Biochemist: The target is a polymerase nucleotidyl transferase domain-containing protein from Sulfobacillus: MNSKSVEDRVVERIVTHFPAVERIILFGSHARKDARPDSDWDFLIIMPSEERTIRRGIVIRQVARIPGIPMDFLVRTPSEVQDGFPMMANDIVNEGKILYERPH

The starting antibody Fv, numbered sequentially along each chain, is: VH: EVKLLESGGGLVQPGGSQKLSCAASGFTIRSSWMSWVRQAPGKGLEWIGEIIPDSGKTNYTPSLKDKFIISRDNAKNTLYLQMSKVRSEDTALYYCARETDVGFEYWGQGTTLTVSS VL: DIVMTQAAFSNPVTLGTSASISCRSSKSLLMSDGSILLYWYLQKPGQSPQLLIYQLSNRFSGVPDRFSSSGSGTDFTLRISRVEAEDVGVYYCAQLVGDTATFGGGTKLEIK

This is the structural model for those sequences.
């Protein structure tokens, strides 16, 4: 119970509160497995949203952050990803770890 | 690389209509949060409104809501600002801007609308 | 709507000294996660606006470290240490909290 990984805890909280989420991807140093102890955990959340881009992460952080663990949450819509929205695309393609993908 | 190019300005008679364009390249306008901002001569920046990714829902500064219509053509990757019943106070430089995670990161060079008095 | 208020002019400054530009919002810009959605833009003479500061205190890429910004939920200050000639222009604060984005009226930085 108390031994869930950071990844599992984040995924569980997001999926529970946002059933429309399509995919959760860990990227950055924690995905590369070269993170320093104070490195941010970087998550990409792919889900529908009508929120302003700069505000999407706020509601995700409220639900999924773990006190004492620095985390960044980037939220992109499926169409933004499909259109090749340029944002750390090389990091995500080369290093990203899919933590969750919505069942068919 | 991201580029924005406004066009369609020029001289317009009071009471007339005009449609401004913003041609986008280096990104897809359908999935982008886009705004129009104007600047009257010697004055500050005034946010006009925006169009939301995908749905195409628009929001406007309340006092400007009945004057402007923002739309886009996704196939042409172009944003539009339609204005009606123009008055001398609508004389301004009109910018389009793309909002990203850091705010209005990309701006065009603007197109000037001049309403004859 | 959230009204952003700035004085139209800063006090003229001598090159190499510090300048401060104030901005006040009619409502708090503090979000539930502790972020403050305040932005600073510079418009140099004859140019389009350019982003300087996002989310209160973060410098945009390429902005010199002599630019800094601080504040509370409603009162904000952009500080420019060691003012240079290239800093001349109009500085706008802006908010992205409400249903509409709004800019302050702009503050012109003058060098004597």
């Amino acid at each position: 119970m108390n031994s869930k990984s950071v990844e599992d805890r984040v995924v569980e909280r997001i999926v529970t509160h946002f059933p429309a989420v399509e995919r959760i991807i860990l990227f950055g140093s924690h995905a590369r497995k070269d993170a320093r102890p104070d490195s941010d955990w970087d998550f990409l959340i792919i889900m529908p949203s009508e929120e302003r881009t700069i505000r999407r992460g706020i509601v995700i952080r409220q639900v999924a952050r773990i006190p004492g663990i620095p985390m960044d949450f980037l939220v992109r819509t499926p169409s933004e990803v499909q259109d090749g929205f340029p944002m750390m695309a090389n990091d995500i393609v080369n290093e990203g770890k899919i933590l969750y993908e919505r069942p068919h | 690389e991201v580029k924005l190019l406004e066009s369609g300005g020029g001289l317009v008679q009071p009471g007339g209509s005009q449609k401004l364009s913003c041609a986008a390249s280096g990104f897809t306008i359908r999935s982008s949060w886009m705004s129009w901002v104007r600047q009257a001569p010697g004055k500050g920046l005034e946010w006009i409104g925006e169009i939301i990714p995908d749905s195409g829902k628009t929001n406007y500064t309340p006092s400007l809501k009945d004057k402007f219509i923002i739309s886009r053509d996704n196939a042409k990757n172009t944003l539009y600002l339609q204005m009606s019943k123009v008055r001398s106070e609508d004389t301004a430089l009109y910018y389009c801007a793309r909002e990203t995670d850091v705010g209005f990161e990309y701006w065009g060079q603007g197109t000037t609308l001049t309403v004859s008095s | 709507d959230i009204v952003m208020t700035q004085a139209a002019f800063s006090n003229p400054v001598t090159l190499g000294t510090s300048a401060s530009i104030s901005c006040r919002s009619s409502k708090s810009l503090l979000m539930s996660d502790g972020s403050i959605l305040l932005y600073w833009y510079l418009q140099k003479p004859g140019q389009s606006p350019q982003l300087l500061i996002y989310q209160l205190s973060n410098r945009f890429s390429g902005v010199p470290d002599r630019f800094s910004s601080s504040g509370s939920g409603t009162d904000f200050t952009l500080r420019i240490s060691r003012v240079e000639a290239e800093d001349v222009g109009v500085y706008y604060c802006a908010q992205l909290v409400g249903d509409t984005a709004t800019f302050g009226g702009g503050t012109k930085l003058e060098i004597k």

Structural biologist: All the structures and changes in binding here come from prediction, not measurement.

Biochemist: What happens with heavy I52L+D101S?

Structural biologist: Predicted binding is weaker. In the starting design, heavy Ile52 in CDR-H2 only grazes target Glu50, while heavy Asp101 in CDR-H3 forms a salt bridge with Arg76 on a target strand. Serine cannot supply that charge, which may be the cost, but the variant has no reliable pose and the substitutions aren't separated.

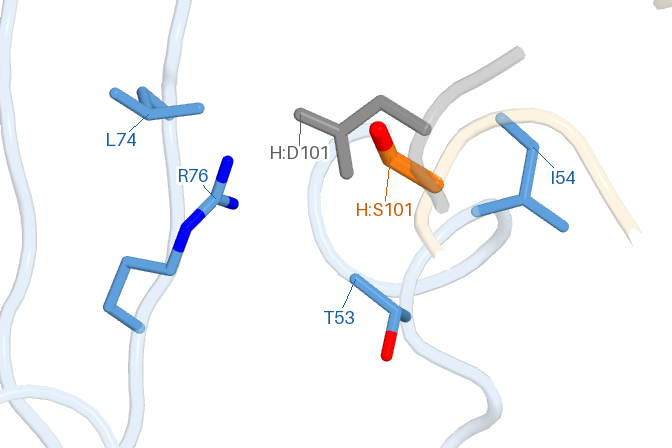
Heavy D101S near target Leu74 and Arg76, with the old side chain gray, the new one orange and target residues blue. Throughout, dashed lines are the polar contacts of just the one model drawn; the text follows the consensus of the predictions, so the two can differ.

Biochemist: And light S32H+S35L, in CDR-L1?

Structural biologist: Predicted affinity is lower. Light Ser32 hydrogen bonds to Gln62 on a target helix, which histidine only brushes. Light Ser35 has marginal contact with target Ile58, and leucine finds no steady partner. Light Leu96 also loses its backbone hydrogen bond to target Arg55, so the larger side chains may shift the fit.

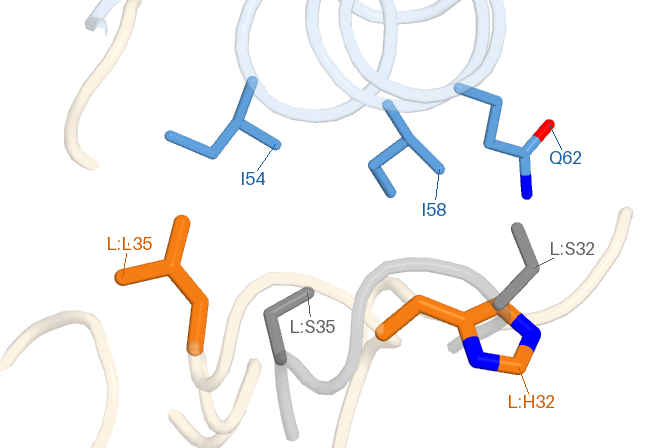
Light S32H+S35L with target Ile54, Ile58 and Gln62.

Biochemist: What about heavy E99D with light M31P?

Structural biologist: The modelled interaction gets much weaker. Heavy Glu99 in CDR-H3 lies against Arg52 in a target loop and forms a salt bridge with it, while light Met31 rests on target Ile58. Aspartate may fall short, and proline may distort CDR-L1, but without a dependable pose both are guesses.

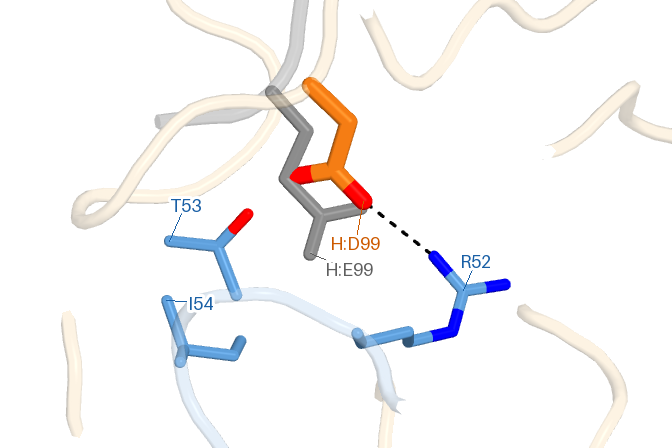
Heavy E99D with target Arg52, Thr53 and Ile54.

Biochemist: How does light D33S+G98E fare?

Structural biologist: It is predicted to be severely damaging. Light Asp33 sits against target Ile58 and Arg61, pairing with the arginine's charge as serine cannot. Light Gly98 in CDR-L3 is just within reach of target Arg55, and glutamate adds bulk and charge there. The new pose is uncertain, and either substitution could be responsible.

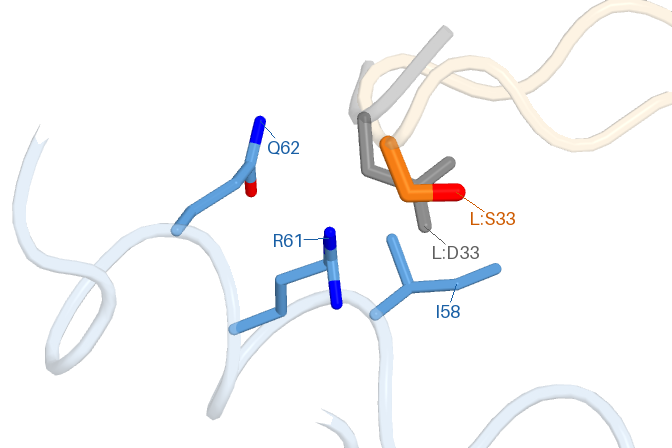
Light D33S with target Ile58, Arg61 and Gln62.

Biochemist: What does heavy E50R do alone?

Structural biologist: Predicted binding is weaker. Heavy Glu50 in CDR-H2 forms a salt bridge with target Arg52, so arginine replaces attraction with neighboring positive charges, the likely cause. The CDR-L3 backbone also changes partners: light Leu96 and Val97 release target Arg55, while light Leu96, Gly98 and Thr100 hydrogen bond to target Arg52.

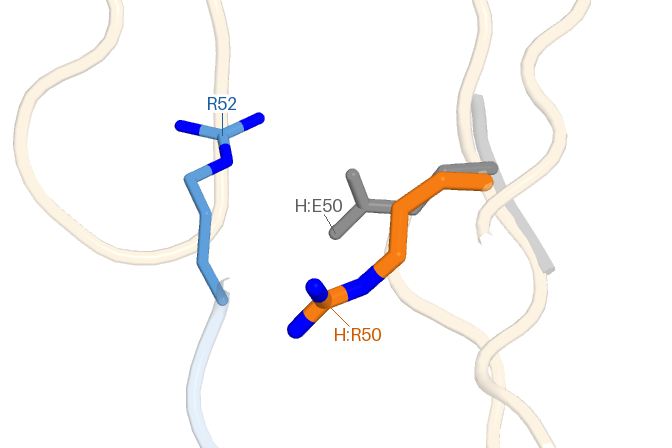
Heavy E50R with target Arg52.

Biochemist: And heavy E99R?

Structural biologist: Predicted affinity is far lower. No trustworthy pose emerges, but this removes the salt bridge from heavy Glu99 to target Arg52 and would bring like charges together. I infer that this arginine prefers acidic partners at both heavy 50 and heavy 99.

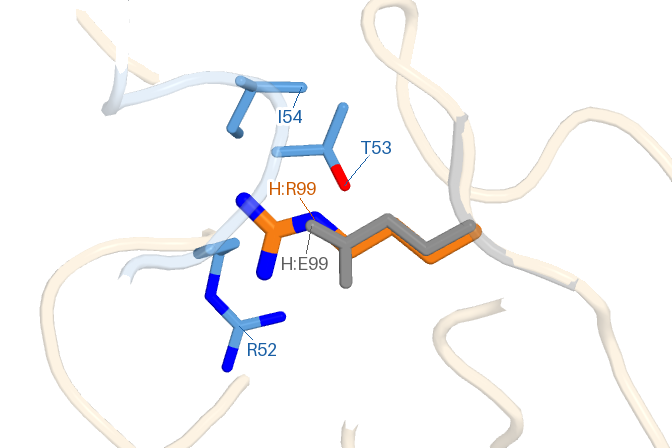
Heavy E99R laid onto the earlier design's pose, with target Arg52, Thr53 and Ile54.

Biochemist: What comes of light D33F?

Structural biologist: The modelled interaction gets weaker. Phenylalanine might cover target Ile58, but it cannot keep the aspartate's salt bridge to target Arg61. Although the pose is unresolved, this result and the earlier serine variant both fit a preference for negative charge here.

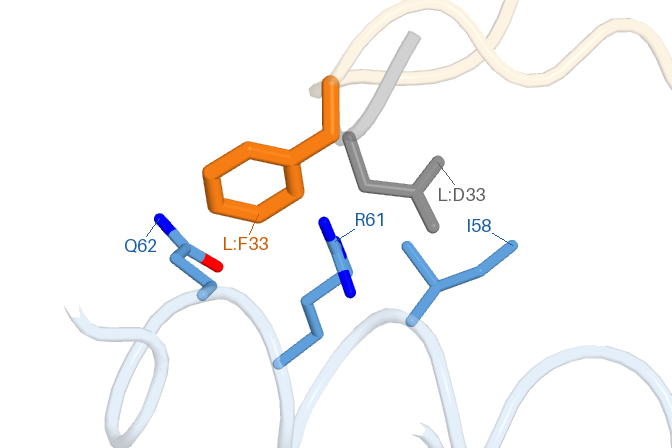
Light D33F with target Ile58, Arg61 and Gln62.

Biochemist: What about heavy S31G+D101N?

Structural biologist: That pair is predicted to be damaging. Heavy Ser31 in CDR-H1 rests on target Glu80 and hydrogen bonds to target Asp83, using a side chain that glycine lacks. Asparagine keeps the shape of heavy Asp101 without its charge for target Arg76. Either loss could matter, and the variant cannot be placed with confidence.

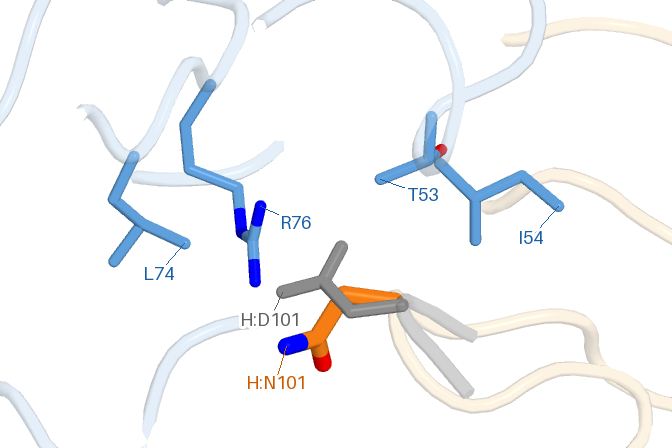
Heavy D101N with target Leu74 and Arg76.

Biochemist: And light S32T?

Structural biologist: Predicted affinity is essentially unchanged. Threonine keeps the hydroxyl and the hydrogen bond to target Gln62, and its extra methyl adds no evident contact. The starting design remains the current lead.

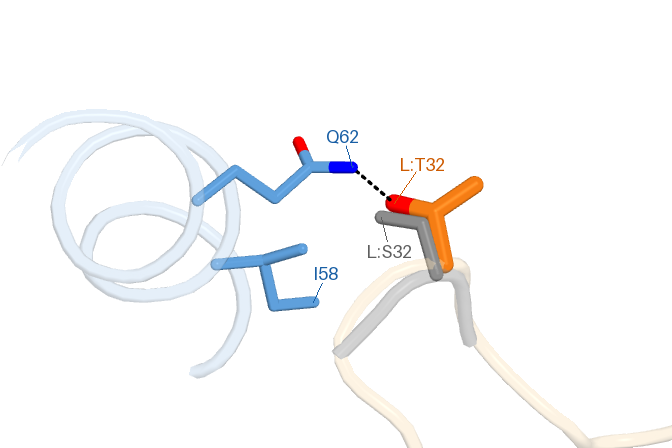
Light S32T with target Ile58 and Gln62.

Biochemist: How about heavy T28H+D101E?

Structural biologist: The pair is predicted to be tolerated, without a gain, so it isn't kept. Histidine at heavy 28 in CDR-H1 leans on target Asp83 as threonine does, and glutamate preserves the salt bridge to target Arg76. Beside the serine and asparagine variants, that suggests charge matters more than length at heavy 101.

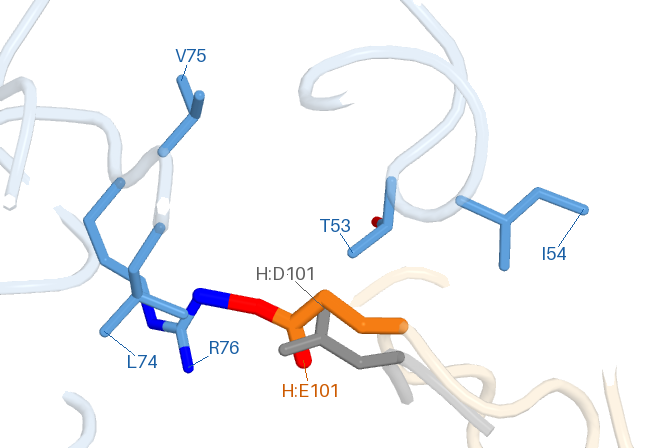
Heavy D101E with target Leu74, Val75 and Arg76.

Biochemist: What happens with heavy T100Y and light M31F?

Structural biologist: Predicted binding is weaker. Heavy Thr100 in CDR-H3 scarcely reaches target Ile54, and light Met31 lies against target Ile58. Rigid aromatic rings may crowd this helix, but there is no reliable pose to show which, if either, does.

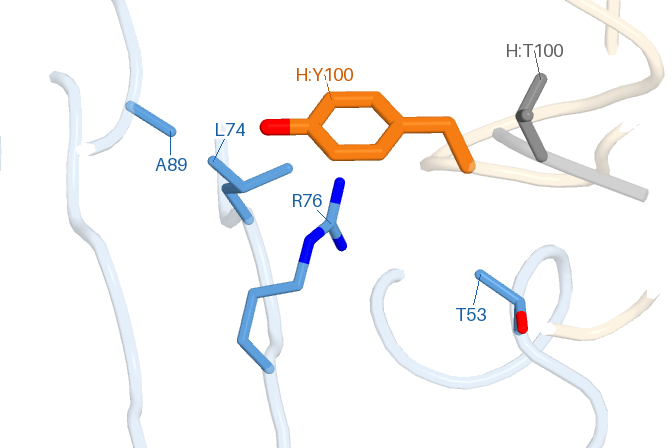
Heavy T100Y with target Thr53, Leu74 and Arg76.

Biochemist: And heavy P53S, in CDR-H2?

Structural biologist: Predicted affinity is higher, making this the current lead. Proline only skims target Arg56 and Glu80, whereas serine hydrogen bonds to Glu80. New hydrogen bonds also link heavy Asp54 to target Thr77 and heavy Ser55 to target Glu50. Removing the proline ring plausibly lets the loop settle against this polar surface.

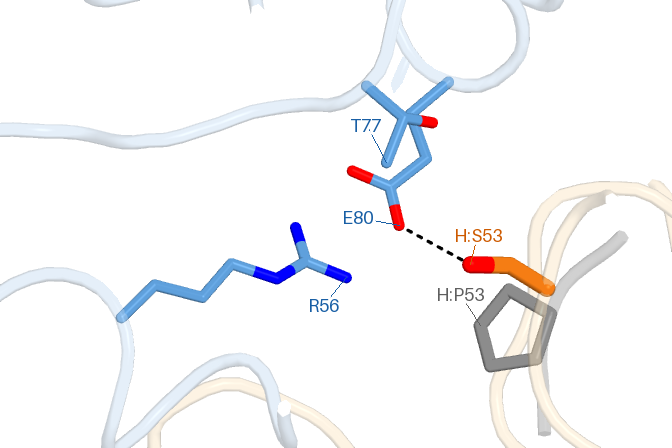
Heavy P53S with target Arg56, Thr77 and Glu80.

Biochemist: What does light M31E do on that background?

Structural biologist: Predicted binding stays about level, so it isn't adopted. Glutamate keeps methionine's packing against target Ile58 and adds a salt bridge to target Arg55. Light Gly98 gains a backbone hydrogen bond to target Arg52, but heavy Asp54 comes near the like charge of target Glu80, perhaps offsetting the gains.

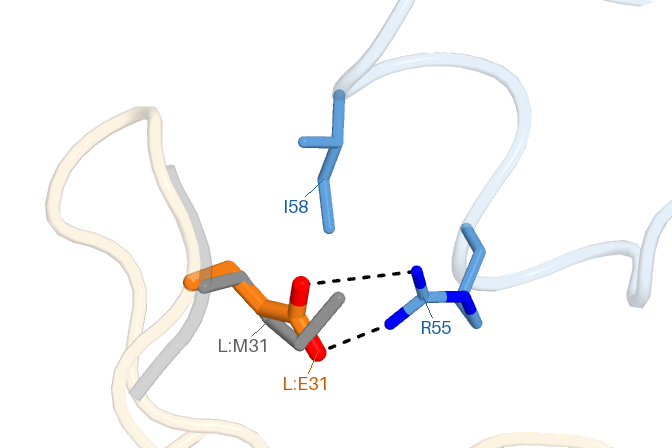
Light M31E with target Arg55 and Ile58.

Biochemist: What about light L96F+V97A, in CDR-L3?

Structural biologist: The modelled interaction gets stronger, and both enter the current lead. Phenylalanine lies against target Arg52 and Ile54 as leucine does, and its backbone hydrogen bonds to target Arg55. Alanine retains valine's backbone bond to that arginine, which needs no large side chain. Heavy Glu99 now also meets target Ile54. The fit may be snugger, though neither substitution can take the credit alone.

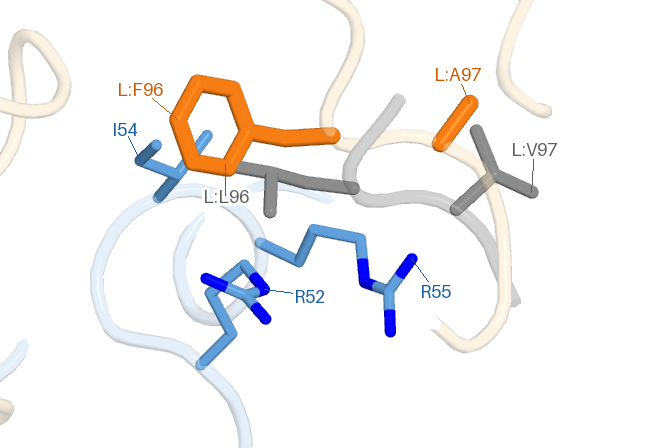
Light L96F+V97A with target Arg52, Ile54 and Arg55.

Biochemist: And heavy S55G together with light M31E?

Structural biologist: This is predicted to be advantageous and becomes the current lead. Heavy Ser55 by now hardly meets target Glu50, and glycine has no steady contact. Light Glu31 again pairs with target Arg55 while lying against Ile58.

Elsewhere, heavy Ser53 settles against target Glu80, heavy Asp101 meets target Leu74, and heavy Glu99 hydrogen bonds to the backbone of target Thr53. Heavy Thr28 and Ser31 let go of target Asp83, and Ser31 also leaves target Glu80. Since light M31E alone made little predicted difference earlier, the gain may depend on glycine's flexibility or the altered CDR-L3.

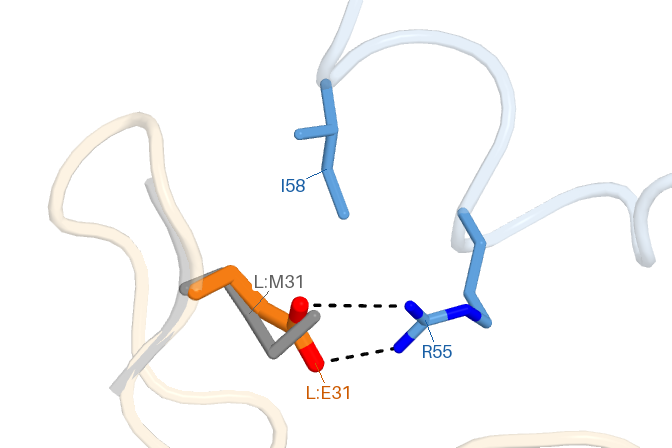
Light M31E beside target Arg55 and Ile58.

Biochemist: How does heavy R98V with light Y39V fare?

Structural biologist: Predicted binding is stronger, and the current lead takes both. Heavy Arg98, at the base of CDR-H3, just reaches target Met87, and valine has no steady contact. Light Tyr39 in CDR-L1 packs against target Ile54, which valine only grazes. Those contacts don't explain the gain.

The smaller residues may let neighbors adjust: light Leu37 gains packing against target Arg55, and the backbones of light Phe96 and Asp99 hydrogen bond to target Arg55 and Arg52, respectively. Heavy Glu99 loses its bond to target Thr53.

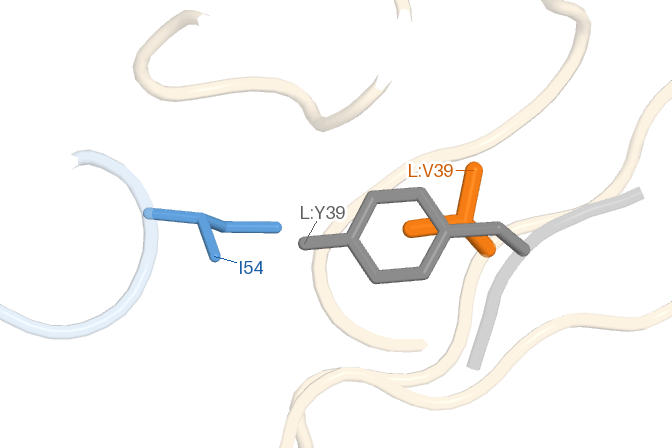
Light Y39V with target Ile54.

Biochemist: What about light S32L+L37V?

Structural biologist: Predicted affinity hardly moves, so the current lead stands. Leucine at light 32 gives up the hydrogen bond to target Gln62, while shortening light 37 moves its packing from target Arg55 to Ile54. That hydrogen bond looks dispensable here, unless the new packing compensates.

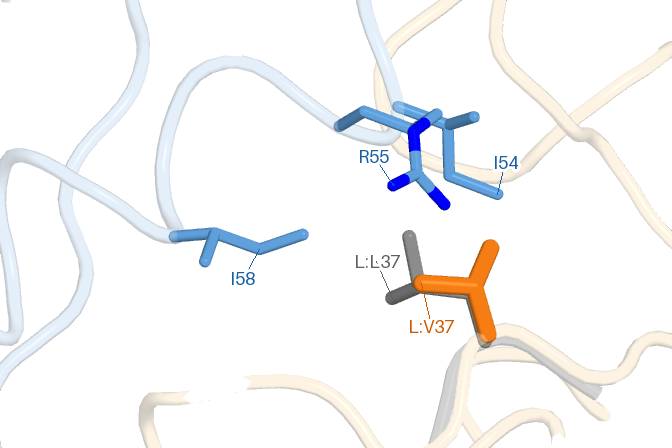
Light L37V with target Ile54, Arg55 and Ile58.

Biochemist: And light F96L+G98E?

Structural biologist: The modelled interaction is about as strong as before, and neither is kept. Leucine preserves phenylalanine's contacts with target Arg52, Ile54 and Arg55. Glutamate at light 98 approaches the like charge of target Glu51, whereas glycine only skims Arg52. The backbones of light Ala97 and Thr100 replace that of light Asp99 in bonding to target Arg52, and heavy Phe27 leaves target Met87. So the ring at light 96 seems optional, and light G98E isn't always predicted to be damaging.

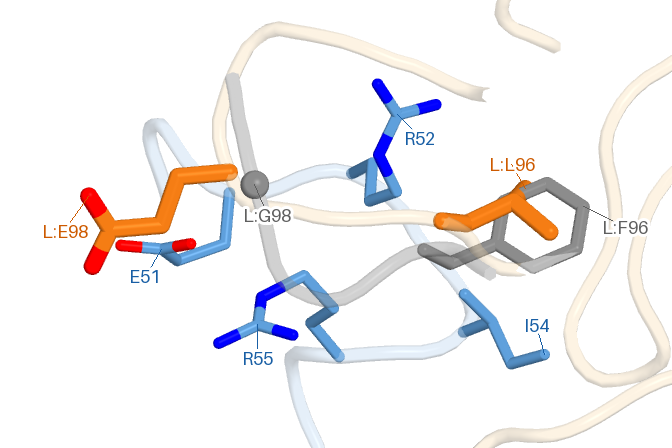
Light F96L+G98E with target Glu51, Arg52, Ile54 and Arg55.

Biochemist: Which design comes out best overall?

Structural biologist: The one carrying heavy P53S+S55G+R98V and light M31E+Y39V+L96F+V97A. Its predicted binding is much stronger than the starting design's, and its interface is modelled with confidence. The sequence is: VH: EVKLLESGGGLVQPGGSQKLSCAASGFTIRSSWMSWVRQAPGKGLEWIGEIISDGGKTNYTPSLKDKFIISRDNAKNTLYLQMSKVRSEDTALYYCAVETDVGFEYWGQGTTLTVSS VL: DIVMTQAAFSNPVTLGTSASISCRSSKSLLESDGSILLVWYLQKPGQSPQLLIYQLSNRFSGVPDRFSSSGSGTDFTLRISRVEAEDVGVYYCAQFAGDTATFGGGTKLEIK

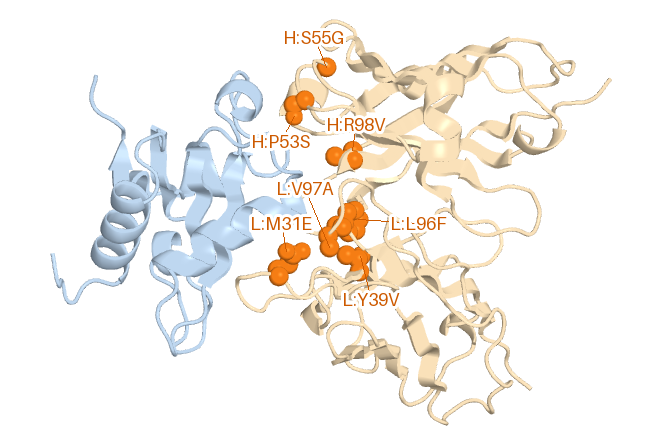
The whole final complex, with the target pale blue, the binder pale orange and side chains that differ from the start as orange spheres.

Biochemist: So what does this target want from a binder?

Structural biologist: The predictions favor acidic side chains facing its arginines: heavy Glu50 and Glu99 at target Arg52, aspartate or glutamate at heavy 101 for target Arg76, and light Asp33 at target Arg61. Light Glu31 pairs with target Arg55, though it brings no predicted gain alone. The target's acidic patch takes heavy Ser53 at Glu80 and heavy Arg30 at Asp83.

Around those polar contacts, the models favor nonpolar packing: heavy Trp33 against target Glu51 and Arg52, phenylalanine or leucine at light 96 against target Arg52 and Ile54, and heavy Val2, Phe27 and Tyr106 around target Met87. CDR-L3 holds target Arg52 and Arg55 through its backbone. Smaller residues at heavy 55 and 98 and light 39 and 97 also appear suitable, though each arrives with a second substitution.

The predictions argue most clearly against reversing the charge at heavy 50 or 99, or removing it at light 33. On evidence from paired substitutions only, they also disfavor neutralizing heavy 101, shortening heavy 99, proline or phenylalanine at light 31, and tyrosine at heavy 100.